Antibody recognition of Hfq from Jannaschia sp.

A phenylalanine on the N-terminal helix of the RNA-binding protein Hfq from Jannaschia sp. lay where both chains of an antibody Fv met this target. All structures and outcomes described here came from prediction, and none from experiment.

Target sequence: MAENKQNLQDAFLNHVRKTKVPVTIFLINGVKLQGVITWFDNFCVLLRRDGQSQLVYKHAISTVMPAQPISLYDGEE

Starting Fv: VH: EVQLQQSGPELVKPGASVKISCKASGYTFTKYKMNWVKQSPEKSLEWIGEMIVISGVTTYNQNFKAKATLTVDQSSSTAYMQLKSLTSEDSAVYYCARVDLPLGLYLGYLMDVWGTGTTVTVSS VL: DIQMTQSPASLSASVGATVTITCRTSENVGFYLAWYQQRQGKSPQLLVYATKYLEDGVPSRFSGSGSGTQYSLKINSLQSEDVARYYCQHTWPLPTTFGGGTQLEIK

Structure prediction before any mutation:
Amino acid sequence: MAENKQNLQDAFLNHVRKTKVPVTIFLINGVKLQGVITWFDNFCVLLRRDGQSQLVYKHAISTVMPAQPISLYDGEE
Amino acid sequence: EVQLQQSGPELVKPGASVKISCKASGYTFTKYKMNWVKQSPEKSLEWIGEMIVISGVTTYNQNFKAKATLTVDQSSSTAYMQLKSLTSEDSAVYYCARVDLPLGLYLGYLMDVWGTGTTVTVSS
Amino acid sequence: DIQMTQSPASLSASVGATVTITCRTSENVGFYLAWYQQRQGKSPQLLVYATKYLEDGVPSRFSGSGSGTQYSLKINSLQSEDVARYYCQHTWPLPTTFGGGTQLEIK
């Protein structure tokens, strides 16, 4: 079960990274960060805005919200 | 076994306040967000707000900002919702529901376990 | 706020039938769509998340599908224990909202 949900997280992160859709990252402390996710691994994501990049640890993230709704199932029609 | 045990039914008068408890067991309380939902015949299910348990940060549905106050006691693994200035429109069943923080990263407000429910009846 | 319109409001079907409940959204919600089952006198229980994935313990006769603004919950081989009220929910953005529910009965 955790494996399926982890696989879906990776699919989501890869989708927003590849499509360069702008995201808002909501942190557990209430801070919002905006940018494009350019890289991630098991522990963190790299968020880019205005030529600057910052590393955001996943354990500090409440939610990643894309600017547009995404479909991980493109082409499954 | 994961459980969210809510306090028992409340019969209250208009204008009064009520505080509903939601005691969590069977999981690490600080790894989740706690949400609250109102179930009424007229409006079905309505999201009230959430608490990020580890930080105490709350987010409210605008429709409930003046009505509800969310708090938590981490030491007892208990979440609370206070409803104030009660009217007959507040008569409903109220649920707490948890959201997994890691799953919230990409699934948003997915409520994977719900509390037992608390019926609030506001009499005239 | 996103409006969630479920149909039908109620339905009745025989044991063994296949039924479909639909959920239309006023805006594209992508994969952010969940389904809940609420049996009489009980709390809601998560059934489907991310449009099509079954929560642990949910029988494979349930399936979810959809995209954009049109989503469905399908129950194959209906069983008597499936009598319940079913709700859809968009899980993002805030405020998260629910459909009005669909009452399923056995005839």

Residues are numbered sequentially along each chain. That phenylalanine, target Phe12, shared its helix with Lys5, Leu8 and Gln9, and the site extended over the target's Ser62–Met65 strand, the Ile28 loop and the C-terminal tail. Each variant was built on the best design so far, called the baseline.

1. The first variant carried light-chain Phe31Leu/Tyr49Ile. Phe31, in CDR-L1, had packed against target Phe12, Ile70, Leu72 and Tyr73, and framework Tyr49 against target Lys5. Grafting the pair onto the baseline loosened its predicted grip. Leu31 kept the backbone hydrogen bond to target Ile70 but lost Phe12 and Tyr73, while Ile49 added target Leu8. Reduced nonpolar packing at position 31 may have contributed, although neither substitution was tested alone.

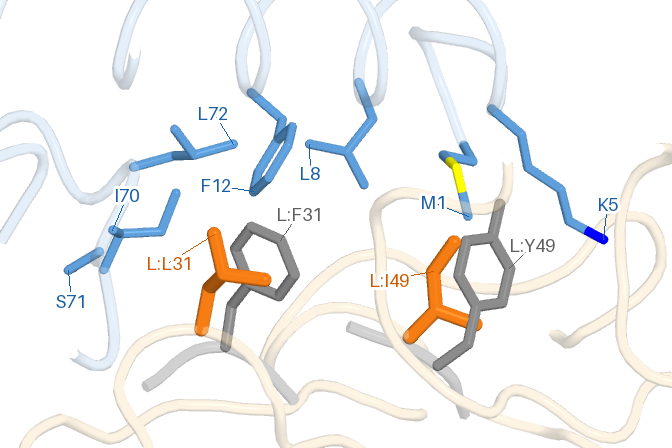
Light-chain Phe31Leu/Tyr49Ile near target Lys5, Phe12 and Ile70, with old side chains gray, new ones orange and target residues blue. These views use one predicted model apiece and draw its polar contacts as dashes; only those that persist from model to model count as bonds in the text.

2. Heavy-chain Gly104Asn/Tyr106Leu was combined with light-chain Gly30Glu. Both glycines had only grazed the target, whereas Tyr106, in CDR-H3, lay against target Leu8, Gln9 and Phe12 and hydrogen-bonded to the Lys5 backbone. This variant was predicted to bind more loosely. Leu106 retained the packing without the hydrogen bond, Glu30 reached target Tyr73, and light-chain Phe31 lost its backbone bond to target Ile70. Replacing the glycines may have disturbed the loops.

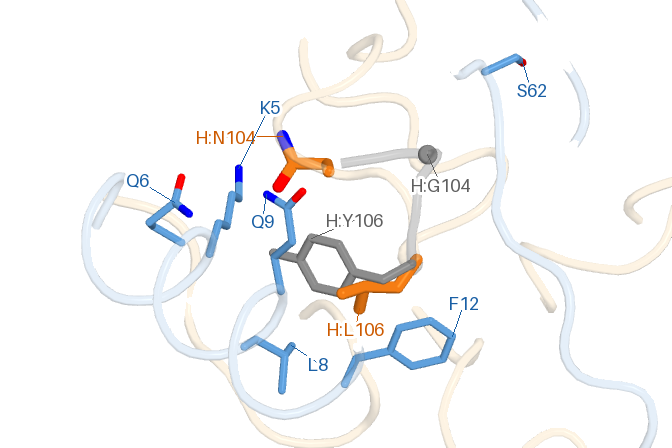
Heavy-chain Tyr106Leu/Gly104Asn near target Leu8, Gln9, Phe12 and Ser62.

3. Heavy-chain Pro102Ala/Tyr106Trp came with light-chain Val29Leu. Tyr106 had rested on the target helix, while Pro102 and Val29 brushed target Gln9 and Pro69, respectively. Under these substitutions, computed affinity went down. Trp106 covered the same target residues, Leu8, Gln9 and Phe12, without the bond to Lys5, and the other two positions stayed marginal. The larger ring apparently found no additional partner.

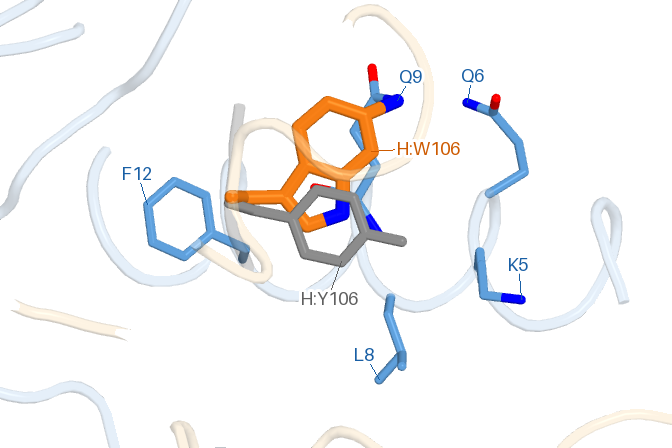
Heavy-chain Tyr106Trp beside target Lys5, Leu8, Gln9 and Phe12.

4. Heavy-chain Ile52Met was joined by light-chain Lys52Tyr/Trp92Ile. Ile52 had contacted target Ile28, Lys52 target Tyr73, and Trp92 target Phe26 and Met65. With these substitutions, the complex was expected to be far less stable. No reliable binding orientation emerged. Removing the broad indole from CDR-L3 was a plausible cause, but three separate loops had changed together.

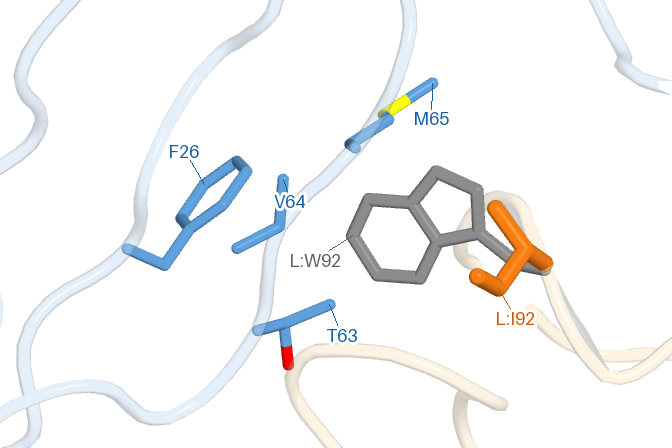
Light-chain Trp92Ile, overlaid on the baseline pose, near target Phe26 and Met65.

5. Heavy-chain Val99Thr/Leu105Phe was paired with light-chain Pro93Asn. Only Leu105 had made steady contact, packing against target Gln9, Lys58, Ile61 and Val64 and forming a backbone hydrogen bond with Val64. Tighter binding was computed, and the variant became the baseline. Phe105 kept those interactions and also reached target Leu13. Asn93 grazed target Met65, and light-chain Tyr32 settled against target Pro69. The ring probably filled the hydrophobic space between helix and strand more completely, though its contribution was not isolated.

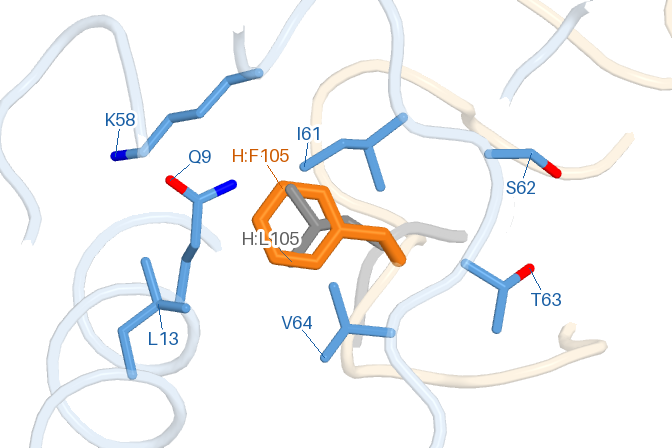
Heavy-chain Leu105Phe among target Gln9, Leu13, Lys58, Ile61 and Val64.

6. Light-chain Tyr32Lys/Tyr49Phe/Asp56Leu came next. In the new baseline, Tyr32 touched target Pro69, Tyr49 target Lys5 and Leu8, and Asp56 target Met1. Predicted affinity decreased sharply. The Fv could not be placed with confidence, so the cause remained uncertain. Aromatic rings pack well against proline, and a lysine at position 32 may have been a poor replacement.

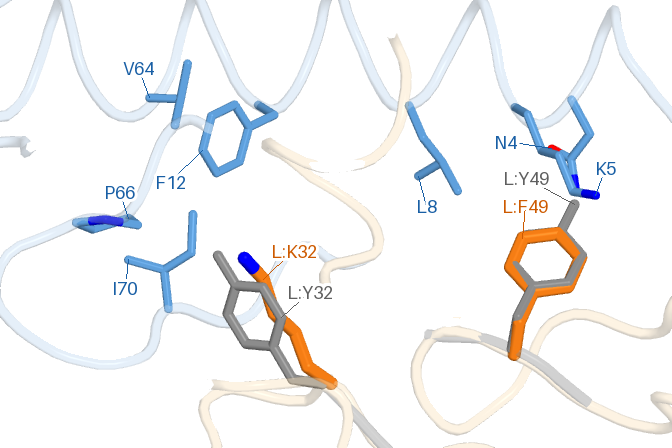
Light-chain Tyr49Phe/Tyr32Lys, overlaid on the baseline pose, near target Lys5, Leu8, Phe12 and Pro66.

7. Heavy-chain Phe105Lys accompanied light-chain Asp56Asn. Phe105 had sat among target Leu13, Lys58, Ile61 and Val64, and Asp56 against target Met1. Introducing the pair greatly weakened the modelled grip. No trustworthy arrangement was found. Lys105 would have brought a positive charge into largely nonpolar surroundings beside target Lys58, a likelier liability than the modest change at position 56.

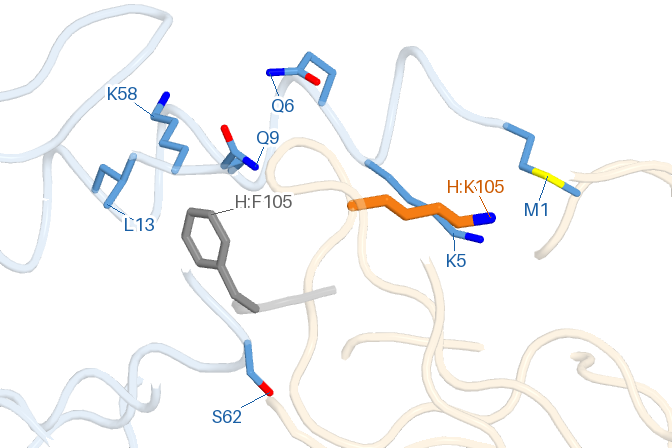
Heavy-chain Phe105Lys, overlaid on the baseline pose, near target Gln9, Leu13 and Lys58.

8. Light-chain Phe31Arg/Tyr32Phe altered neighbors in CDR-L1. Phe31 had lain along target Ile70, Ser71 and Leu72, making backbone hydrogen bonds to the first two, and Tyr32 against target Pro69. Binding was predicted to be much looser. Arg31 kept the bond to target Ile70 but packed only on Leu72, while Phe32 left Pro69 and merely brushed target Phe12 and Ile70. The loop appeared to have lost much of its hold on the tail.

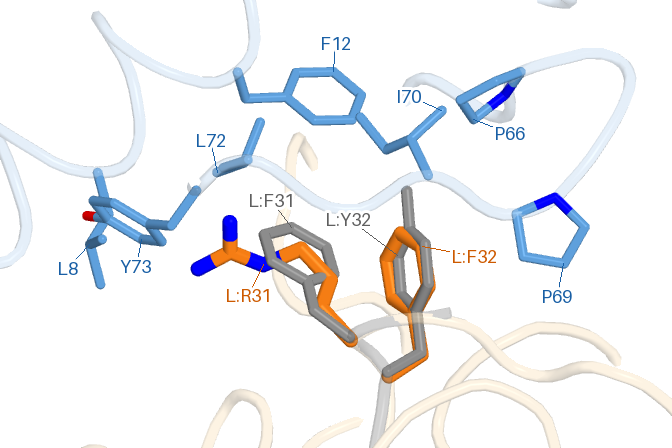
Light-chain Phe31Arg/Tyr32Phe near target Phe12, Pro69, Ile70 and Leu72.

9. Heavy-chain Pro102Asp/Met111Phe changed two CDR-H3 residues. Pro102 had skimmed target Gln9, and Met111 had no lasting target contact. Computed affinity went up, and both substitutions were carried forward. Asp102 remained marginal and Phe111 stayed clear of the target, so the contacts did not explain the gain. An effect on loop conformation was possible.

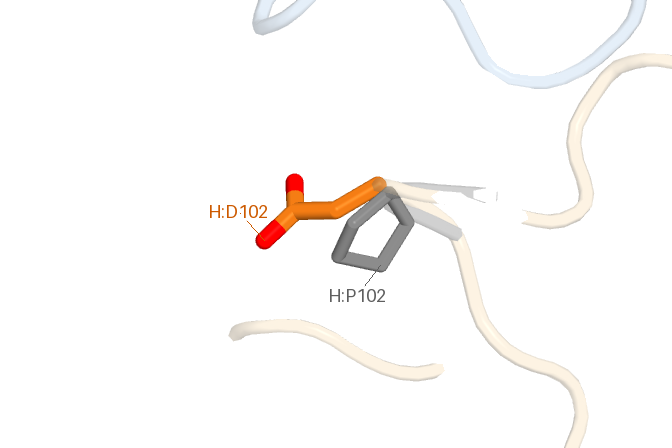
Heavy-chain Pro102Asp, with no target residue close enough to be drawn.

10. Heavy-chain Phe105Lys was tried with light-chain Thr51Arg. Phe105 had occupied the space between the target's helix and strand, whereas Thr51 made no steady contact. The complex was expected to be far less stable. It again lacked a dependable orientation. The same result with two different companion substitutions pointed to Lys105, probably because burying its charge was costly.

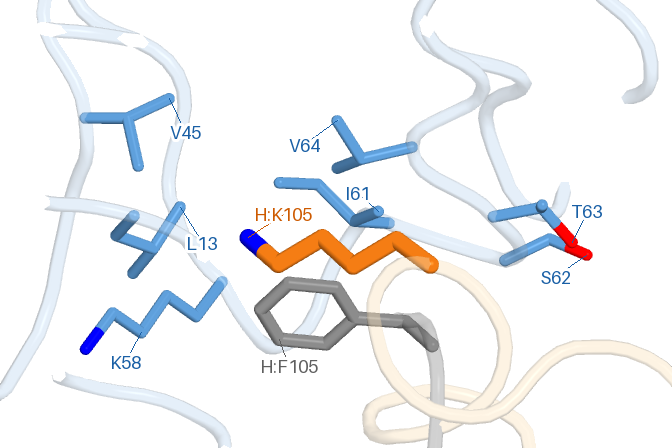
Heavy-chain Phe105Lys, overlaid on the baseline pose, among target Leu13, Lys58, Ile61 and Val64.

11. Heavy-chain Asp102Leu/Tyr106Met revisited CDR-H3. Asp102 had hardly reached target Gln9, while Tyr106 packed on target Leu8, Gln9 and Phe12 and bonded to the Lys5 backbone. The calculation gave tighter binding, and this variant became the baseline. Leu102 formed a backbone hydrogen bond to target Gln9 and packed against Lys58. Met106 kept the helix contacts and exchanged the Lys5 bond for packing, which heavy-chain Leu107 joined, while heavy-chain Leu101 released target Ile28. The tyrosine's hydrogen bond was thus dispensable here. A closer fit to the helix may have compensated, but the credit could not be divided.

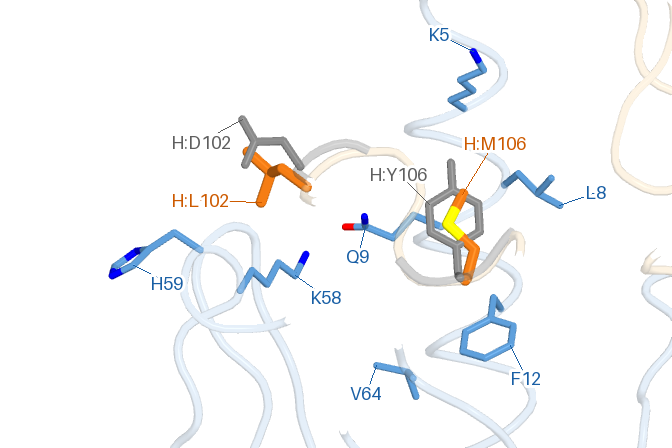
Heavy-chain Tyr106Met/Asp102Leu near target Lys5, Leu8, Gln9, Phe12 and Lys58.

12. Heavy-chain Val57Leu was combined with light-chain Phe31Ser. Val57, in CDR-H2, had packed against target Asn29 and Gly30, and Phe31 now lay against target Leu8, Ser71 and Leu72. Predicted affinity decreased. Leu57 only skirted its target loop. Ser31 kept the backbone bond to target Ile70 and gained Tyr73 packing and a bond to the Leu72 backbone, but lost Leu8. The new interactions seemingly did not repay the packing lost at the two positions.

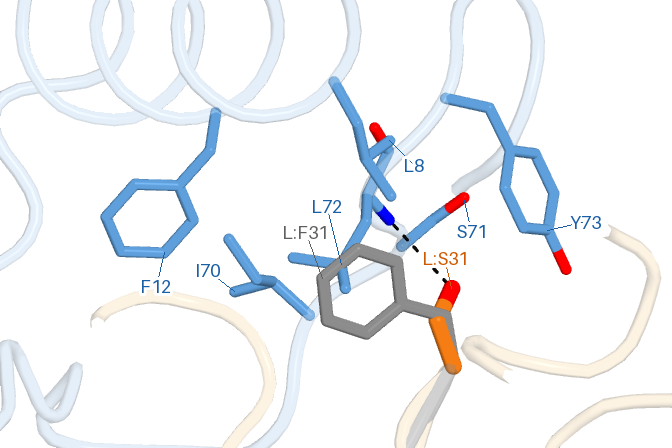
Light-chain Phe31Ser near target Leu8, Ile70, Ser71, Leu72 and Tyr73.

13. Heavy-chain Leu101Asn/Phe105Ser came with light-chain Tyr49Lys. Leu101 had touched target Ser62, Phe105 the hollow beside target Leu13 and Val64, and Tyr49 target Lys5. Adding these substitutions severely loosened the predicted grip. No convincing complex formed in the model. Serine would have left the hollow largely empty, and Lys49 would have faced another lysine, so either could have been responsible.

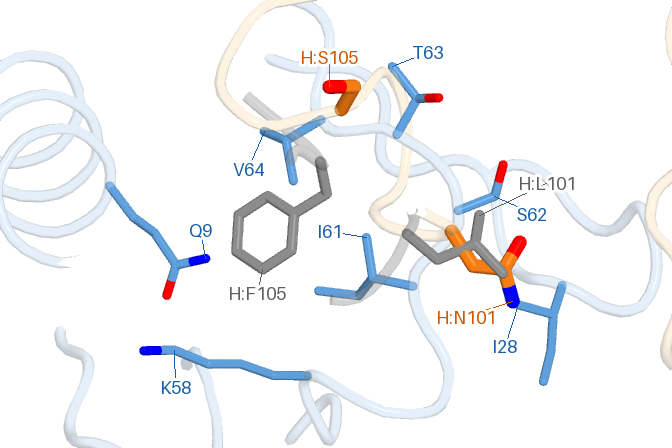
Heavy-chain Phe105Ser/Leu101Asn, overlaid on the baseline pose, near target Ile28, Ile61, Ser62 and Val64.

14. Light-chain Lys52Arg/Tyr53Lys altered CDR-L2. Lys52 had formed a salt bridge with target Asp74, and Tyr53 had packed against target Leu8. The variant was predicted to bind about as well as the baseline, which was retained. Arg52 paired with target Glu76 instead, Lys53 kept Leu8, and both touched target Tyr73. Heavy-chain Asp112 also gained a salt bridge to target Lys5. The acidic tail seemed to accommodate alternative basic partners without net benefit.

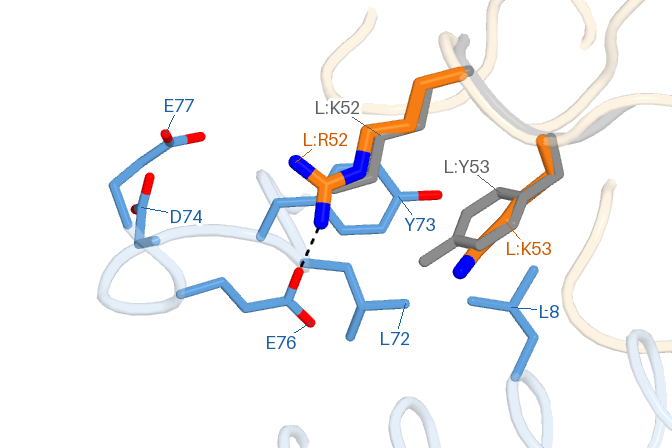
Light-chain Tyr53Lys/Lys52Arg near target Leu8, Tyr73, Asp74 and Glu76.

15. Heavy-chain Leu107Lys was paired with light-chain Phe31Val. Leu107 had packed against target Lys5, and Phe31 against target Leu8, Ser71 and Leu72. Much weaker binding was computed. The variant's placement was uncertain. Repulsion between Lys107 and target Lys5, or the shorter reach of valine, could have accounted for the loss.

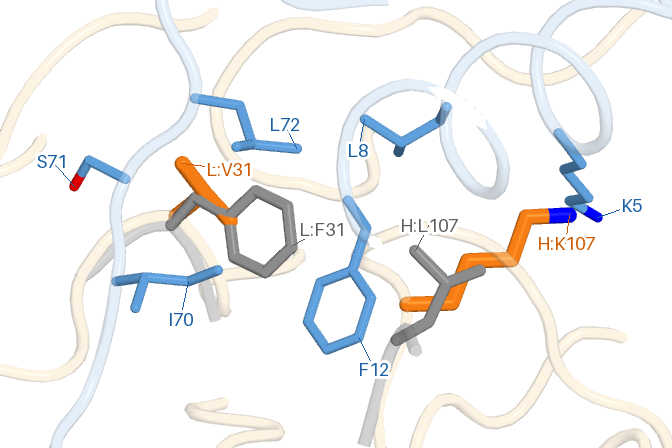
Light-chain Phe31Val and heavy-chain Leu107Lys, overlaid on the baseline pose, near target Lys5, Leu8 and Leu72.

16. Heavy-chain Lys31Arg/Leu102Glu was joined by light-chain Asn93Pro. Lys31 had made no steady contact, Leu102 had engaged target Gln9 and Lys58, and Asn93 had grazed target Met65. Under this combination, modelled affinity fell. Glu102 kept both partners and added target His59, but formed no salt bridge. Light-chain Trp92 gained target Phe26 while losing Pro66 and Gln68, and light-chain Tyr32 lost target Pro69. The restored proline may have shifted CDR-L3 away from the tail.

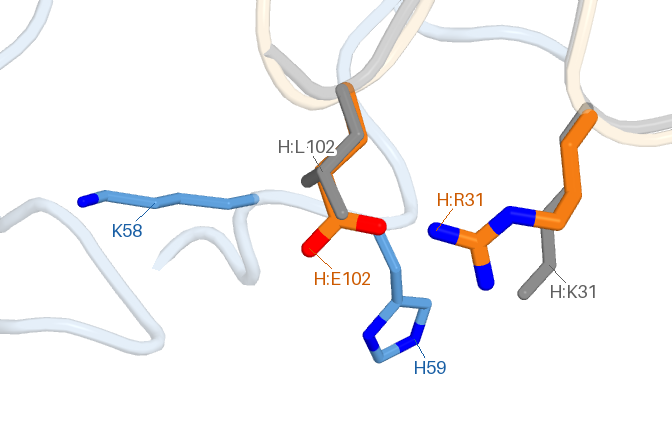
Heavy-chain Leu102Glu/Lys31Arg with target Lys58 and His59.

17. Heavy-chain Leu102Ile accompanied light-chain Gly30Glu/Phe31Tyr. Leu102 had contacted target Gln9 and Lys58, Gly30 had lain close to target Pro69–Ser71, and Phe31 had bridged the target's helix and tail. The complex was expected to be far less stable. No credible orientation was obtained. Glu30 had also appeared in variant 2 and may have constrained a loop that needed glycine, although the added branching or hydroxyl could also have mattered.

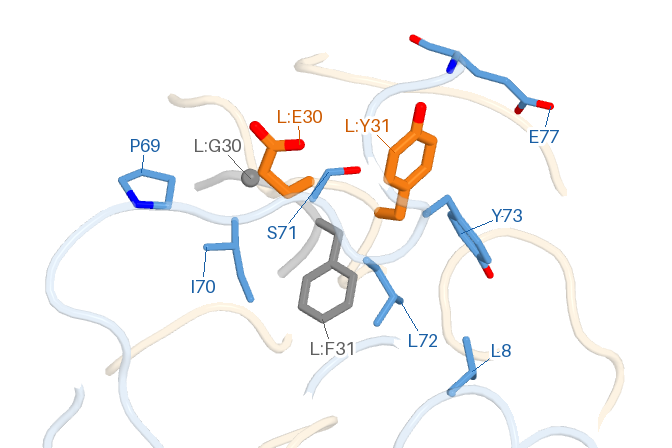
Light-chain Phe31Tyr/Gly30Glu near target Leu8, Pro69, Ile70, Ser71 and Leu72.

The best design overall was variant 11, with a confidently modelled interface and far better predicted binding than the start. It differed from the starting Fv by heavy-chain Val99Thr/Pro102Leu/Leu105Phe/Tyr106Met/Met111Phe and light-chain Pro93Asn.

Final Fv: VH: EVQLQQSGPELVKPGASVKISCKASGYTFTKYKMNWVKQSPEKSLEWIGEMIVISGVTTYNQNFKAKATLTVDQSSSTAYMQLKSLTSEDSAVYYCARTDLLLGFMLGYLFDVWGTGTTVTVSS VL: DIQMTQSPASLSASVGATVTITCRTSENVGFYLAWYQQRQGKSPQLLVYATKYLEDGVPSRFSGSGSGTQYSLKINSLQSEDVARYYCQHTWNLPTTFGGGTQLEIK

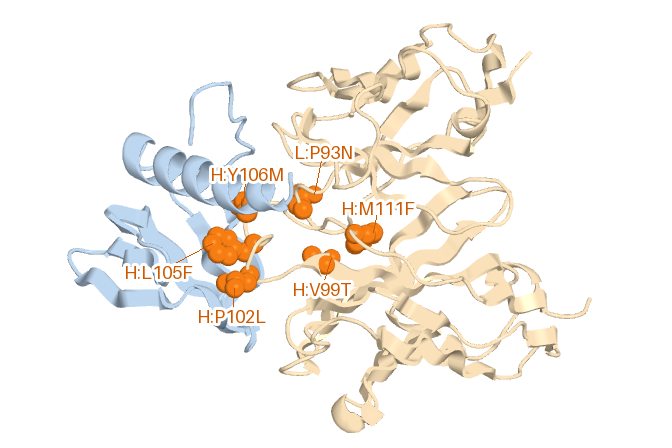
The whole final complex, with the target pale blue, the binder pale orange and side chains that differ from the start shown as orange spheres.

The predictions favored a hydrophobic CDR-H3 fitted between the target's helix and strand, although every substitution was judged in combination. Heavy-chain position 105 did best with phenylalanine, packed against target Leu13, Ile61 and Val64 and backbone-bonded to Val64. Flexible methionine at heavy-chain 106 covered target Leu8 and Phe12, while leucines at 102 and 107 lay against target Lys58 and Lys5. Heavy-chain Lys33 and Ser55, never varied, supplied hydrogen bonds to the target's strand and Ile28 loop.

On the light chain, the predictions favored aromatic residues along the target's Met65–Leu72 stretch: Phe31, with its backbone bond to target Ile70, together with Tyr32 and Trp92. Complementary charges completed the site, with light-chain Glu55 facing target Lys5 and a basic residue at light-chain 52 facing the acidic tail. The changes to avoid, by these predictions, were lysine or serine at heavy-chain 105, lysine at heavy-chain 107 or light-chain 49 beside target Lys5, glutamate at light-chain 30, and replacement of light-chain Phe31, every alternative to which appeared in a variant computed to bind more weakly.